User: An arginine on a helix stands out in this site, a charged residue beside a largely nonpolar patch. The target is a DUF1330 domain-containing protein from Rhodobacterales, and the binder is a nanobody.

Target sequence: MAYVYVNLVLEDPETMAAYREKAGAALQKHGAKPLVSTPQQTVIEGTRDETGIGVILQFPDVEAAKAWIEDPELQETHALRRAAGQSAITLLA

Starting nanobody: EVQLLESGGGEVQPGGSLRLSCAASGFTFSNGLMSWYRQAPGKQREWVSTINWGGRTFYAESVKGRFTISRDNAKNTLYLQMSSLRAEDTAVYYCAKEDPESPEWFVKGELYWGQGTLVTVKP

Here is the predicted structure of the unmutated complex.
């Protein structure tokens, strides 16, 4: 199992809705699913960049996570996510 | 169950103002991402405005500066203050709710919709 942390500071709800229409199929193509979503994050220790929506994604392995982000067929979908807000994605591996 | 009930619609002259309300129940309102949509006769439903759980607001370009979205978490009520109304604002206005606490939200959750309230701006 591999886990991916998404921090998304929403800037464009309409574009976010467009991304969400495609995000499920894109994750399923690589065997992934969202485990946790939270509307707001609280920094308990330290300083970090602005936080927004927090998501934990589960992938079968690290290779699936990399394949998902690098998939040539998904680049337009990933562009929608980046246009919807400040999207930062960290692989916990 | 989630229930959303819009009110405050009616007829108004160009340049006039209206305040729409949406009474919400069946969920934790303060966590909701709340939106207004509208649908003019013969057109597709279009996004108008969104307010997030932290109170940040977002507007379609066509309504910026004229409409103000707000929420009252103590009363579980979403508002849309509309001013400088134009004939092209004539539509049925819908309150909508998303659930960002659900993992399915990130990959597409269904929106919960109200029944709508009609706003008519006279020619």
């Amino acid at each position: 199992m591999a886990y991916v942390y998404v921090n998304l500071v929403l800037e464009d709800p309409e574009t976010m809705a467009a991304y969400r229409e495609k995000a499920g199929a894109a994750l399923q193509k690589h065997g992934a699913k969202p485990l946790v979503s939270t509307p707001q994050q609280t920094v308990i220790e330290g300083t970090r960049d602005e936080t927004g929506i927090g998501v934990i994604l589960q992938f079968p392995d690290v290779e699936a996570a990399k394949a998902w982000i690098e998939d040539p067929e998904l680049q337009e979908t990933h562009a929608l996510r980046r246009a919807a807000g400040q999207s930062a994605i960290t692989l916990l591996a | 169950e989630v229930q959303l009930l819009e009110s405050g619609g009616g007829e108004v002259q160009p340049g006039g103002s209206l305040r729409l309300s949406c009474a919400a129940s069946g969920f934790t309102f303060s966590n909701g991402l709340m939106s207004w949509y509208r649908q003019a006769p013969g057109k597709q439903r279009e996004w108008v405005s969104t307010i997030n759980w932290g109170g940040r607001t977002f507007y379609a370009e066509s309504v910026k500066g004229r409409f103000t979205i707000s929420r009252d978490n103590a009363k579980n009520t979403l508002y849309l203050q509309m001013s400088s109304l134009r004939a092209e604002d004539t539509a049925v206005y819908y309150c909508a709710k998303e659930d960002p606490e659900s993992p399915e939200w990130f990959v597409k959750g269904e929106l919960y919709w109200g029944q709508g309230t009609l706003v008519t701006v006279k020619p």

How do they meet?

Reply: Every structure here, and every gain, loss or lack of effect, is a computed estimate rather than a measurement. Numbering is sequential along each chain, with no antibody scheme.

That arginine, the target's Arg20, forms a salt bridge with Glu98 in the nanobody's CDR3 loop. Trp105, Phe106 and Val107 of the same loop lie against the target's helices and strands. In CDR2, Trp53 covers the target's Pro39, while Thr50 and Phe58 join framework Trp47 around the target's Pro13.

User: What happens with tyrosine in place of the nanobody's Ser102?

Reply: Predicted affinity decreases. This CDR3 serine only grazes the target's Ser37, and the mutant cannot be placed reliably on the target. A bulky ring may disturb the loop, so serine stays.

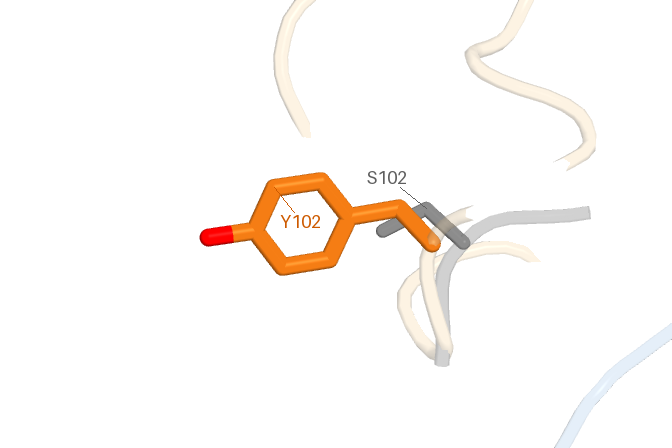
Tyrosine (orange) in place of Ser102 (gray), with no target residue (blue in other close-ups) near enough to draw. Dashes in these pictures mark polar contacts in a single prediction; the text counts only contacts that most of the models share.

User: And leucine in place of Trp53, with valine in place of Phe58?

Reply: This mutant ranks lower and is set aside. Trp53 hydrogen-bonds to the backbone of the target's Pro39 and rests against Pro39, Gln40 and Ile53; Phe58 covers the target's Leu10, Glu11 and Pro13. Smaller side chains plausibly cover less, but the mutant's position is uncertain, and neither change can be blamed alone.

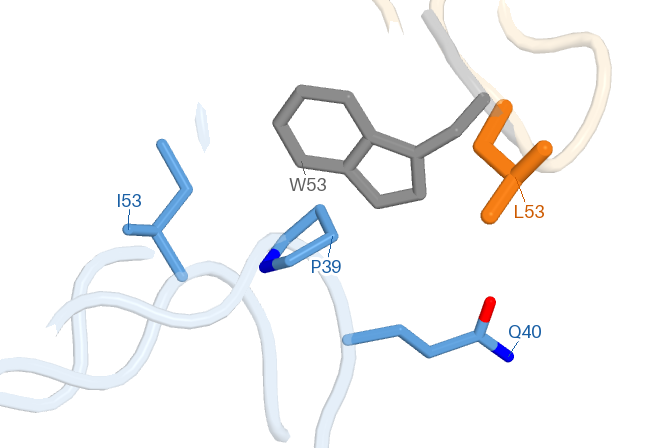
Leucine in place of Trp53, overlaid on the earlier pose beside target Pro39, Gln40 and Ile53.

User: What about threonine in place of Pro100?

Reply: Predicted affinity is about unchanged, and proline stays. Threonine still meets the target's Pro39 but loses a backbone hydrogen bond to Ser37. The binder's Ser102 and Pro103 form such bonds instead, and Trp105 reaches the target's Thr38, while Thr50 leaves the target's Pro13. These shifts may cancel out.

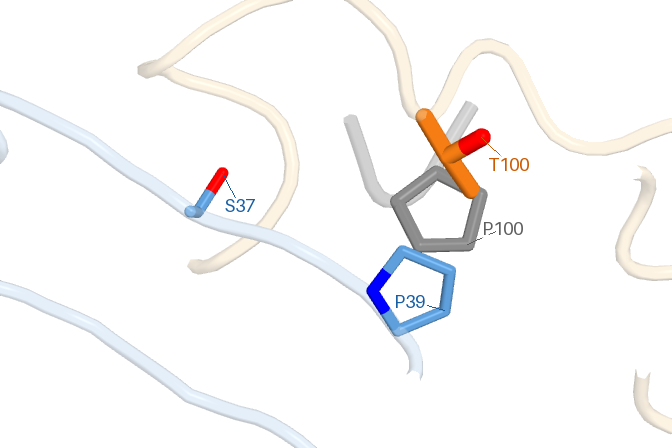
Threonine in place of Pro100, with target Ser37 and Pro39.

User: Tyrosine in place of Phe58, plus histidine in place of Val107?

Reply: That brings a large predicted loss, and neither is kept. Phe58 lies by the target's Leu10, and Val107 fits against its Ala23, Gly24 and Pro34. No dependable arrangement emerges for the mutant. A larger, polar histidine may suit that nonpolar spot poorly, though tyrosine could also contribute.

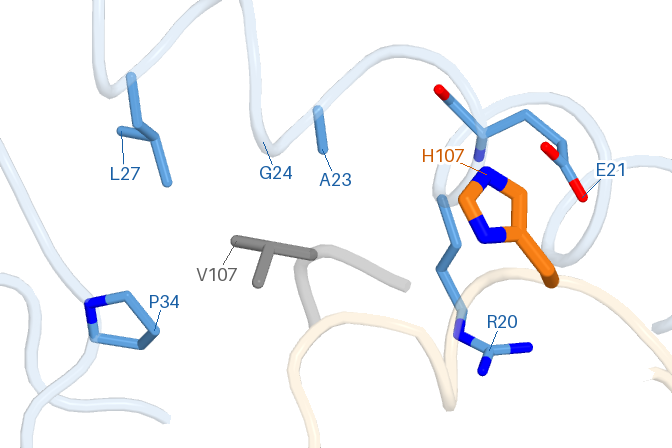
Histidine in place of Val107, overlaid on the earlier pose near target Ala23, Gly24, Leu27 and Pro34.

User: How does alanine in place of Gly109 fare?

Reply: It is predicted to strengthen binding, making this the best design so far. Glycine hardly reaches the target's Arg20, whereas alanine rests against both Arg20 and Glu21. Its methyl group probably fills space beside the helix and may also stiffen CDR3.

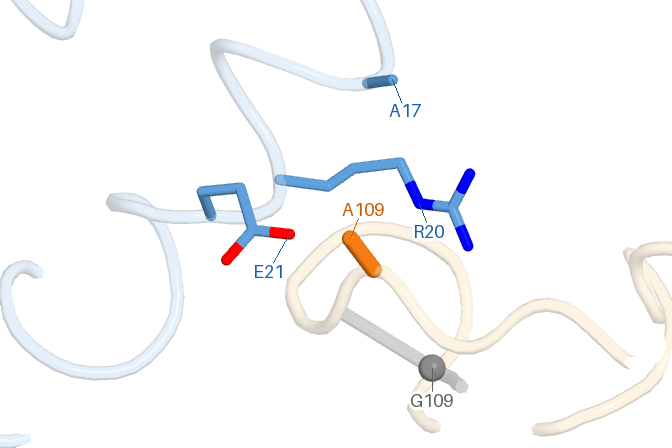
Alanine in place of Gly109, with the old binder overlaid on the new pose near target Ala17, Arg20 and Glu21.

User: Leucine in place of Asn31, together with serine in place of Glu101?

Reply: Predicted affinity increases, and both changes carry forward. In CDR1, leucine settles against the target's Pro39 and Gln40, which asparagine only brushes. In CDR3, serine gives up most of glutamate's contact with Pro39. Nonpolar cover from one side or less crowding from the other could help, but the effects are not separated.

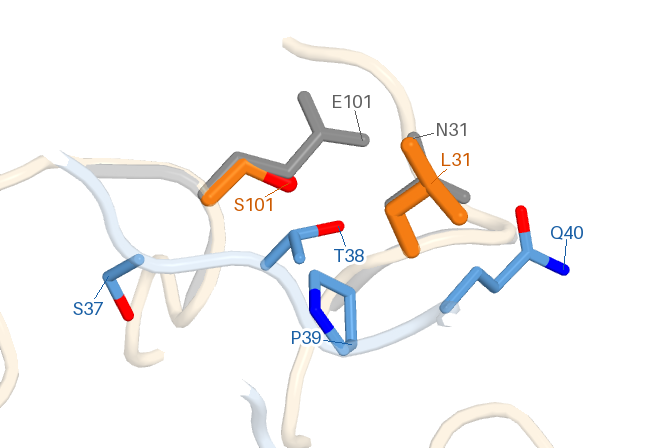
Leucine in place of Asn31 and serine in place of Glu101, with target Ser37 through Gln40.

User: What does asparagine in place of Ser102 do?

Reply: The mutant ranks about level with the best design so far, so serine remains. Both small polar residues merely skim the target's Ser37.

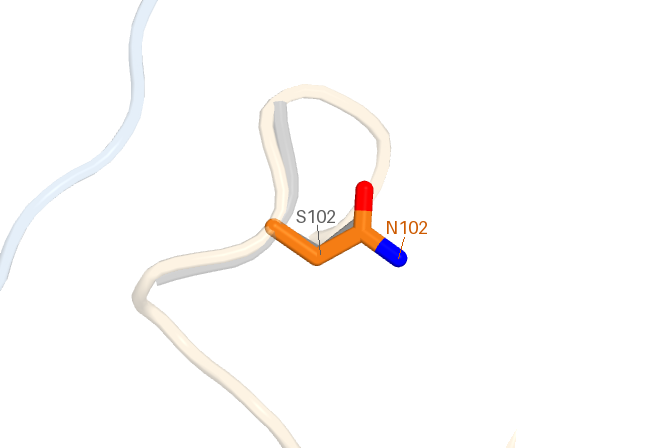
Asparagine in place of Ser102, with no target residue close enough to show.

User: And isoleucine in place of Ser101?

Reply: It is predicted to weaken binding and is dropped. Serine lightly touches the target's Ser37, Thr38 and Pro39, while isoleucine presses against Pro39. The added contact does not explain the loss; perhaps a branched side chain strains the binder's loop.

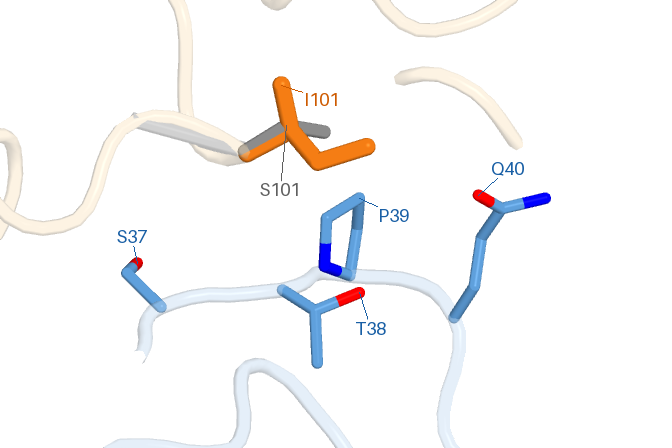
Isoleucine in place of Ser101, beside target Ser37 through Gln40.

User: Alanine in place of Thr50?

Reply: Predicted affinity decreases sharply, so threonine stays. Alanine still meets the target's Pro13, but the binder's Leu31 loses the target's Pro39 and Gln40, and its Leu33 loses the target's Leu10. This suggests that threonine helps position the surrounding binding surface.

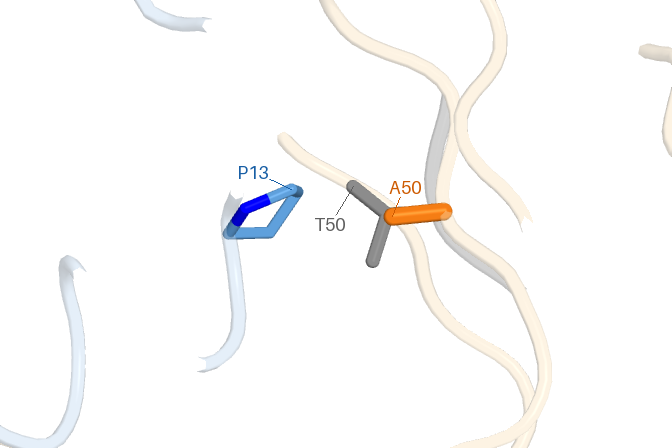
Alanine in place of Thr50, with target Pro13.

User: What about isoleucine in place of Ser101 combined with tyrosine in place of Pro103?

Reply: The pair ranks far lower and is discarded. Pro103 normally leans on Leu35 in a target strand, and the mutant has no trustworthy placement. Since isoleucine alone gives a milder loss, replacing the rigid proline probably adds harm, perhaps by reshaping CDR3.

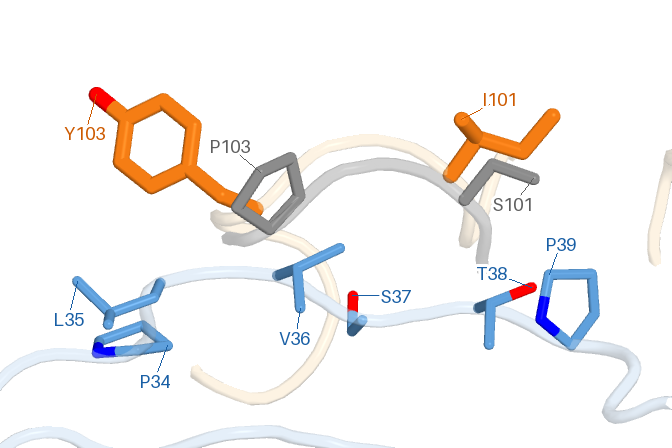
Isoleucine in place of Ser101 and tyrosine in place of Pro103, along target Pro34 through Pro39.

User: Valine in place of Thr50, and isoleucine in place of Val107?

Reply: Together they are predicted to diminish binding greatly, and neither is kept. Thr50 touches the target's Pro13. Val107 now nestles among the target's Ala23, Gly24, Leu27 and Pro34, with a hydrogen bond between its backbone and that of Gly24. The mutant's geometry is unresolved; the lost hydroxyl, the added bulk or both may be responsible.

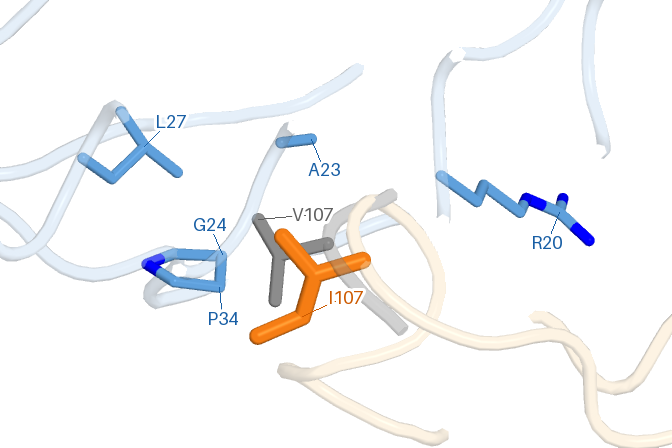
Isoleucine in place of Val107, with target Arg20, Ala23, Gly24, Leu27 and Pro34.

User: How about leucine in place of Phe58?

Reply: That gives a predicted loss, and phenylalanine stays. Leucine holds the target's Glu11 and Pro13 but loses Leu10, as do the binder's Leu33 and Arg56. The backbone hydrogen bond between the binder's Lys108 and the target's Arg20 also goes. New contacts, including a salt bridge from Arg56 to the target's Glu50, apparently fail to compensate. The broad ring seems better able to span this patch.

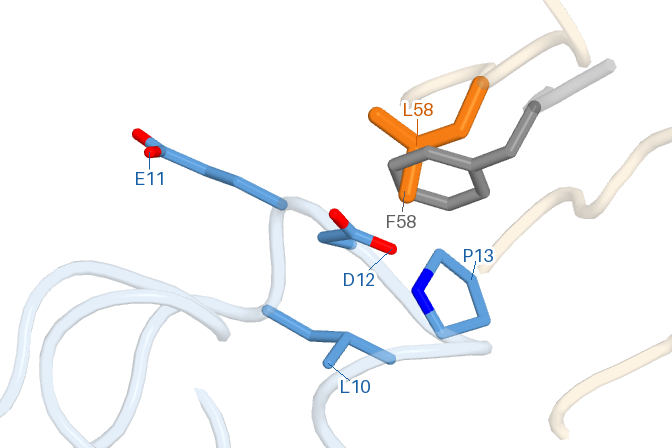
Leucine in place of Phe58, beside target Leu10 through Pro13.

User: Tyrosine in place of Leu31?

Reply: The mutant ranks lower, so leucine is retained. Both residues lie against the target's Pro39 and Gln40, so the contacts leave the difference unexplained.

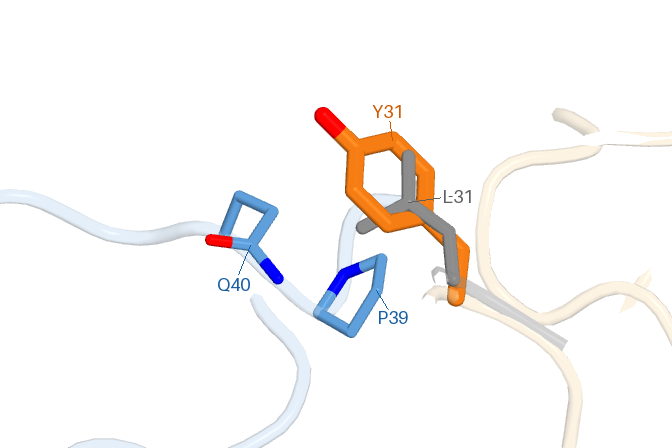
Tyrosine in place of Leu31, with target Pro39 and Gln40.

User: What happens with glycine in place of Ala109?

Reply: This reversal is predicted to weaken binding substantially, and alanine stays. Contact with the target's Arg20 and Glu21 dwindles to a faint touch on Arg20. Farther away, Leu31 leaves the target's Pro39, and hydrogen bonds from Arg56 and Pro100 to the target's Leu10 and Thr38 disappear, although Arg56 gains a salt bridge to its Glu50. The methyl group may help seat the whole nanobody.

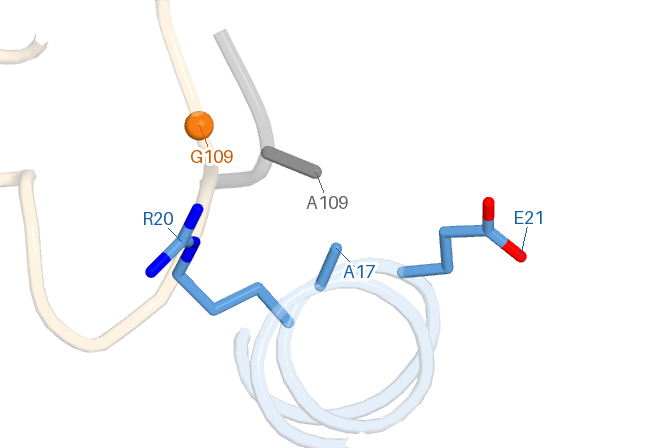
Glycine in place of Ala109, with target Ala17, Arg20 and Glu21.

User: And serine in place of Arg56?

Reply: Predicted affinity holds roughly steady, and arginine is kept. Its hydrogen bond to the backbone of the target's Leu10 vanishes, and serine makes no lasting contact, so that bond appears dispensable.

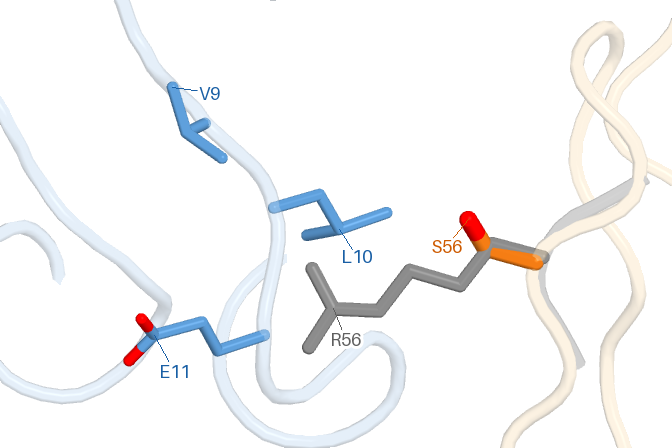
Serine in place of Arg56, near target Val9, Leu10 and Glu11.

User: Aspartate in place of Ser102?

Reply: It is predicted to boost binding, and this becomes the best design so far. Like serine, aspartate scarcely meets the target's Ser37, so contacts offer no explanation. Because the similarly sized asparagine makes little difference, the negative charge may matter, through loop shape or longer-range attraction.

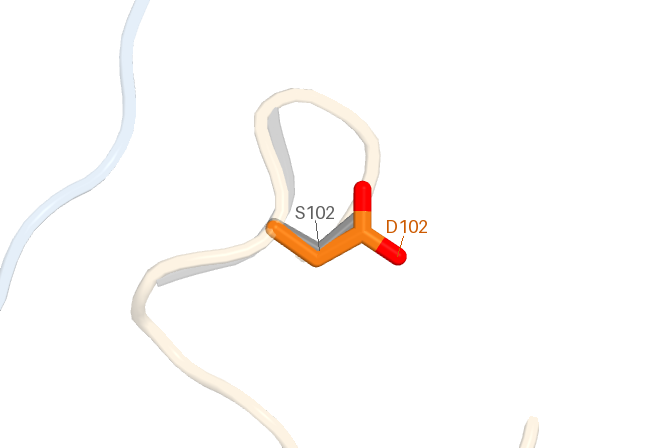
Aspartate in place of Ser102, with no target residue near enough to appear.

User: What about methionine in place of Trp53?

Reply: The result is a large predicted loss, so tryptophan remains. It spans the target's Pro39 and Ile53, whereas methionine reaches only Pro39. A thin, flexible side chain probably cannot bridge loop and strand as the wide indole does.

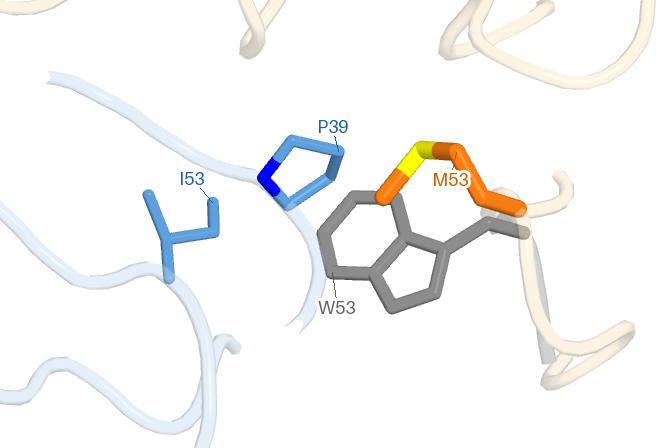
Methionine in place of Trp53, with target Pro39 and Ile53.

User: Threonine in place of Asp102, with asparagine in place of Phe106?

Reply: Predicted affinity decreases steeply, and neither change is kept. Phe106 sits among the target's Val6, Met16, Tyr19, Val55 and Leu57, and the mutant cannot be positioned with confidence. A small polar amide likely suits that hydrophobic pocket poorly, but losing aspartate may contribute too.

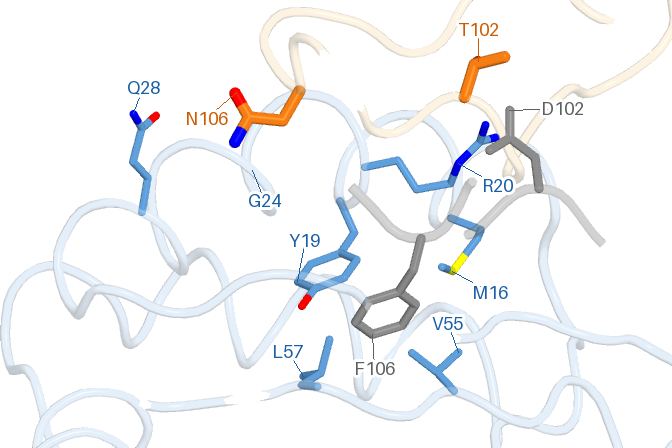
Threonine in place of Asp102 and asparagine in place of Phe106, overlaid on the earlier pose near target Met16, Tyr19, Val55 and Leu57.

User: Which design ranks highest overall?

Reply: The one with leucine in place of Asn31, serine in place of Glu101, aspartate in place of Ser102 and alanine in place of Gly109. It ranks far higher than the start, and its interface is predicted with confidence.

Its sequence: EVQLLESGGGEVQPGGSLRLSCAASGFTFSLGLMSWYRQAPGKQREWVSTINWGGRTFYAESVKGRFTISRDNAKNTLYLQMSSLRAEDTAVYYCAKEDPSDPEWFVKAELYWGQGTLVTVKP

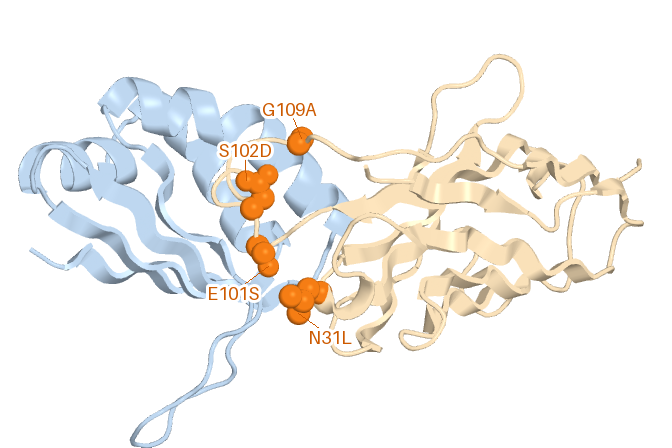
The final complex, with the target pale blue, the binder pale orange and the changed side chains as orange spheres.

User: What does this target want from a binder?

Reply: The predictions favor broad aromatic side chains over its nonpolar patches: Trp53 across the target's Pro39 and Ile53, and Phe58 across its Leu10 and Pro13. In the modelled CDR3, Phe106 fills the hydrophobic pocket, Val107 fits beside the helix, and Glu98 and Trp105 engage the target's Arg20, though none of these is changed alone.

Around that core, they favor alanine at binder position 109 against the target's Arg20 and Glu21, threonine at 50, aspartate at 102, and leucine at 31 paired with serine at 101. Pro100 and Arg56 each tolerate the small polar replacement tried.

They disfavor shrinking the binder's Trp53, Phe58, Thr50 or Ala109, placing tyrosine at 31 or 102, and placing isoleucine at 101. Changes at 103, 106 and 107 also look risky, although that evidence comes only from paired changes.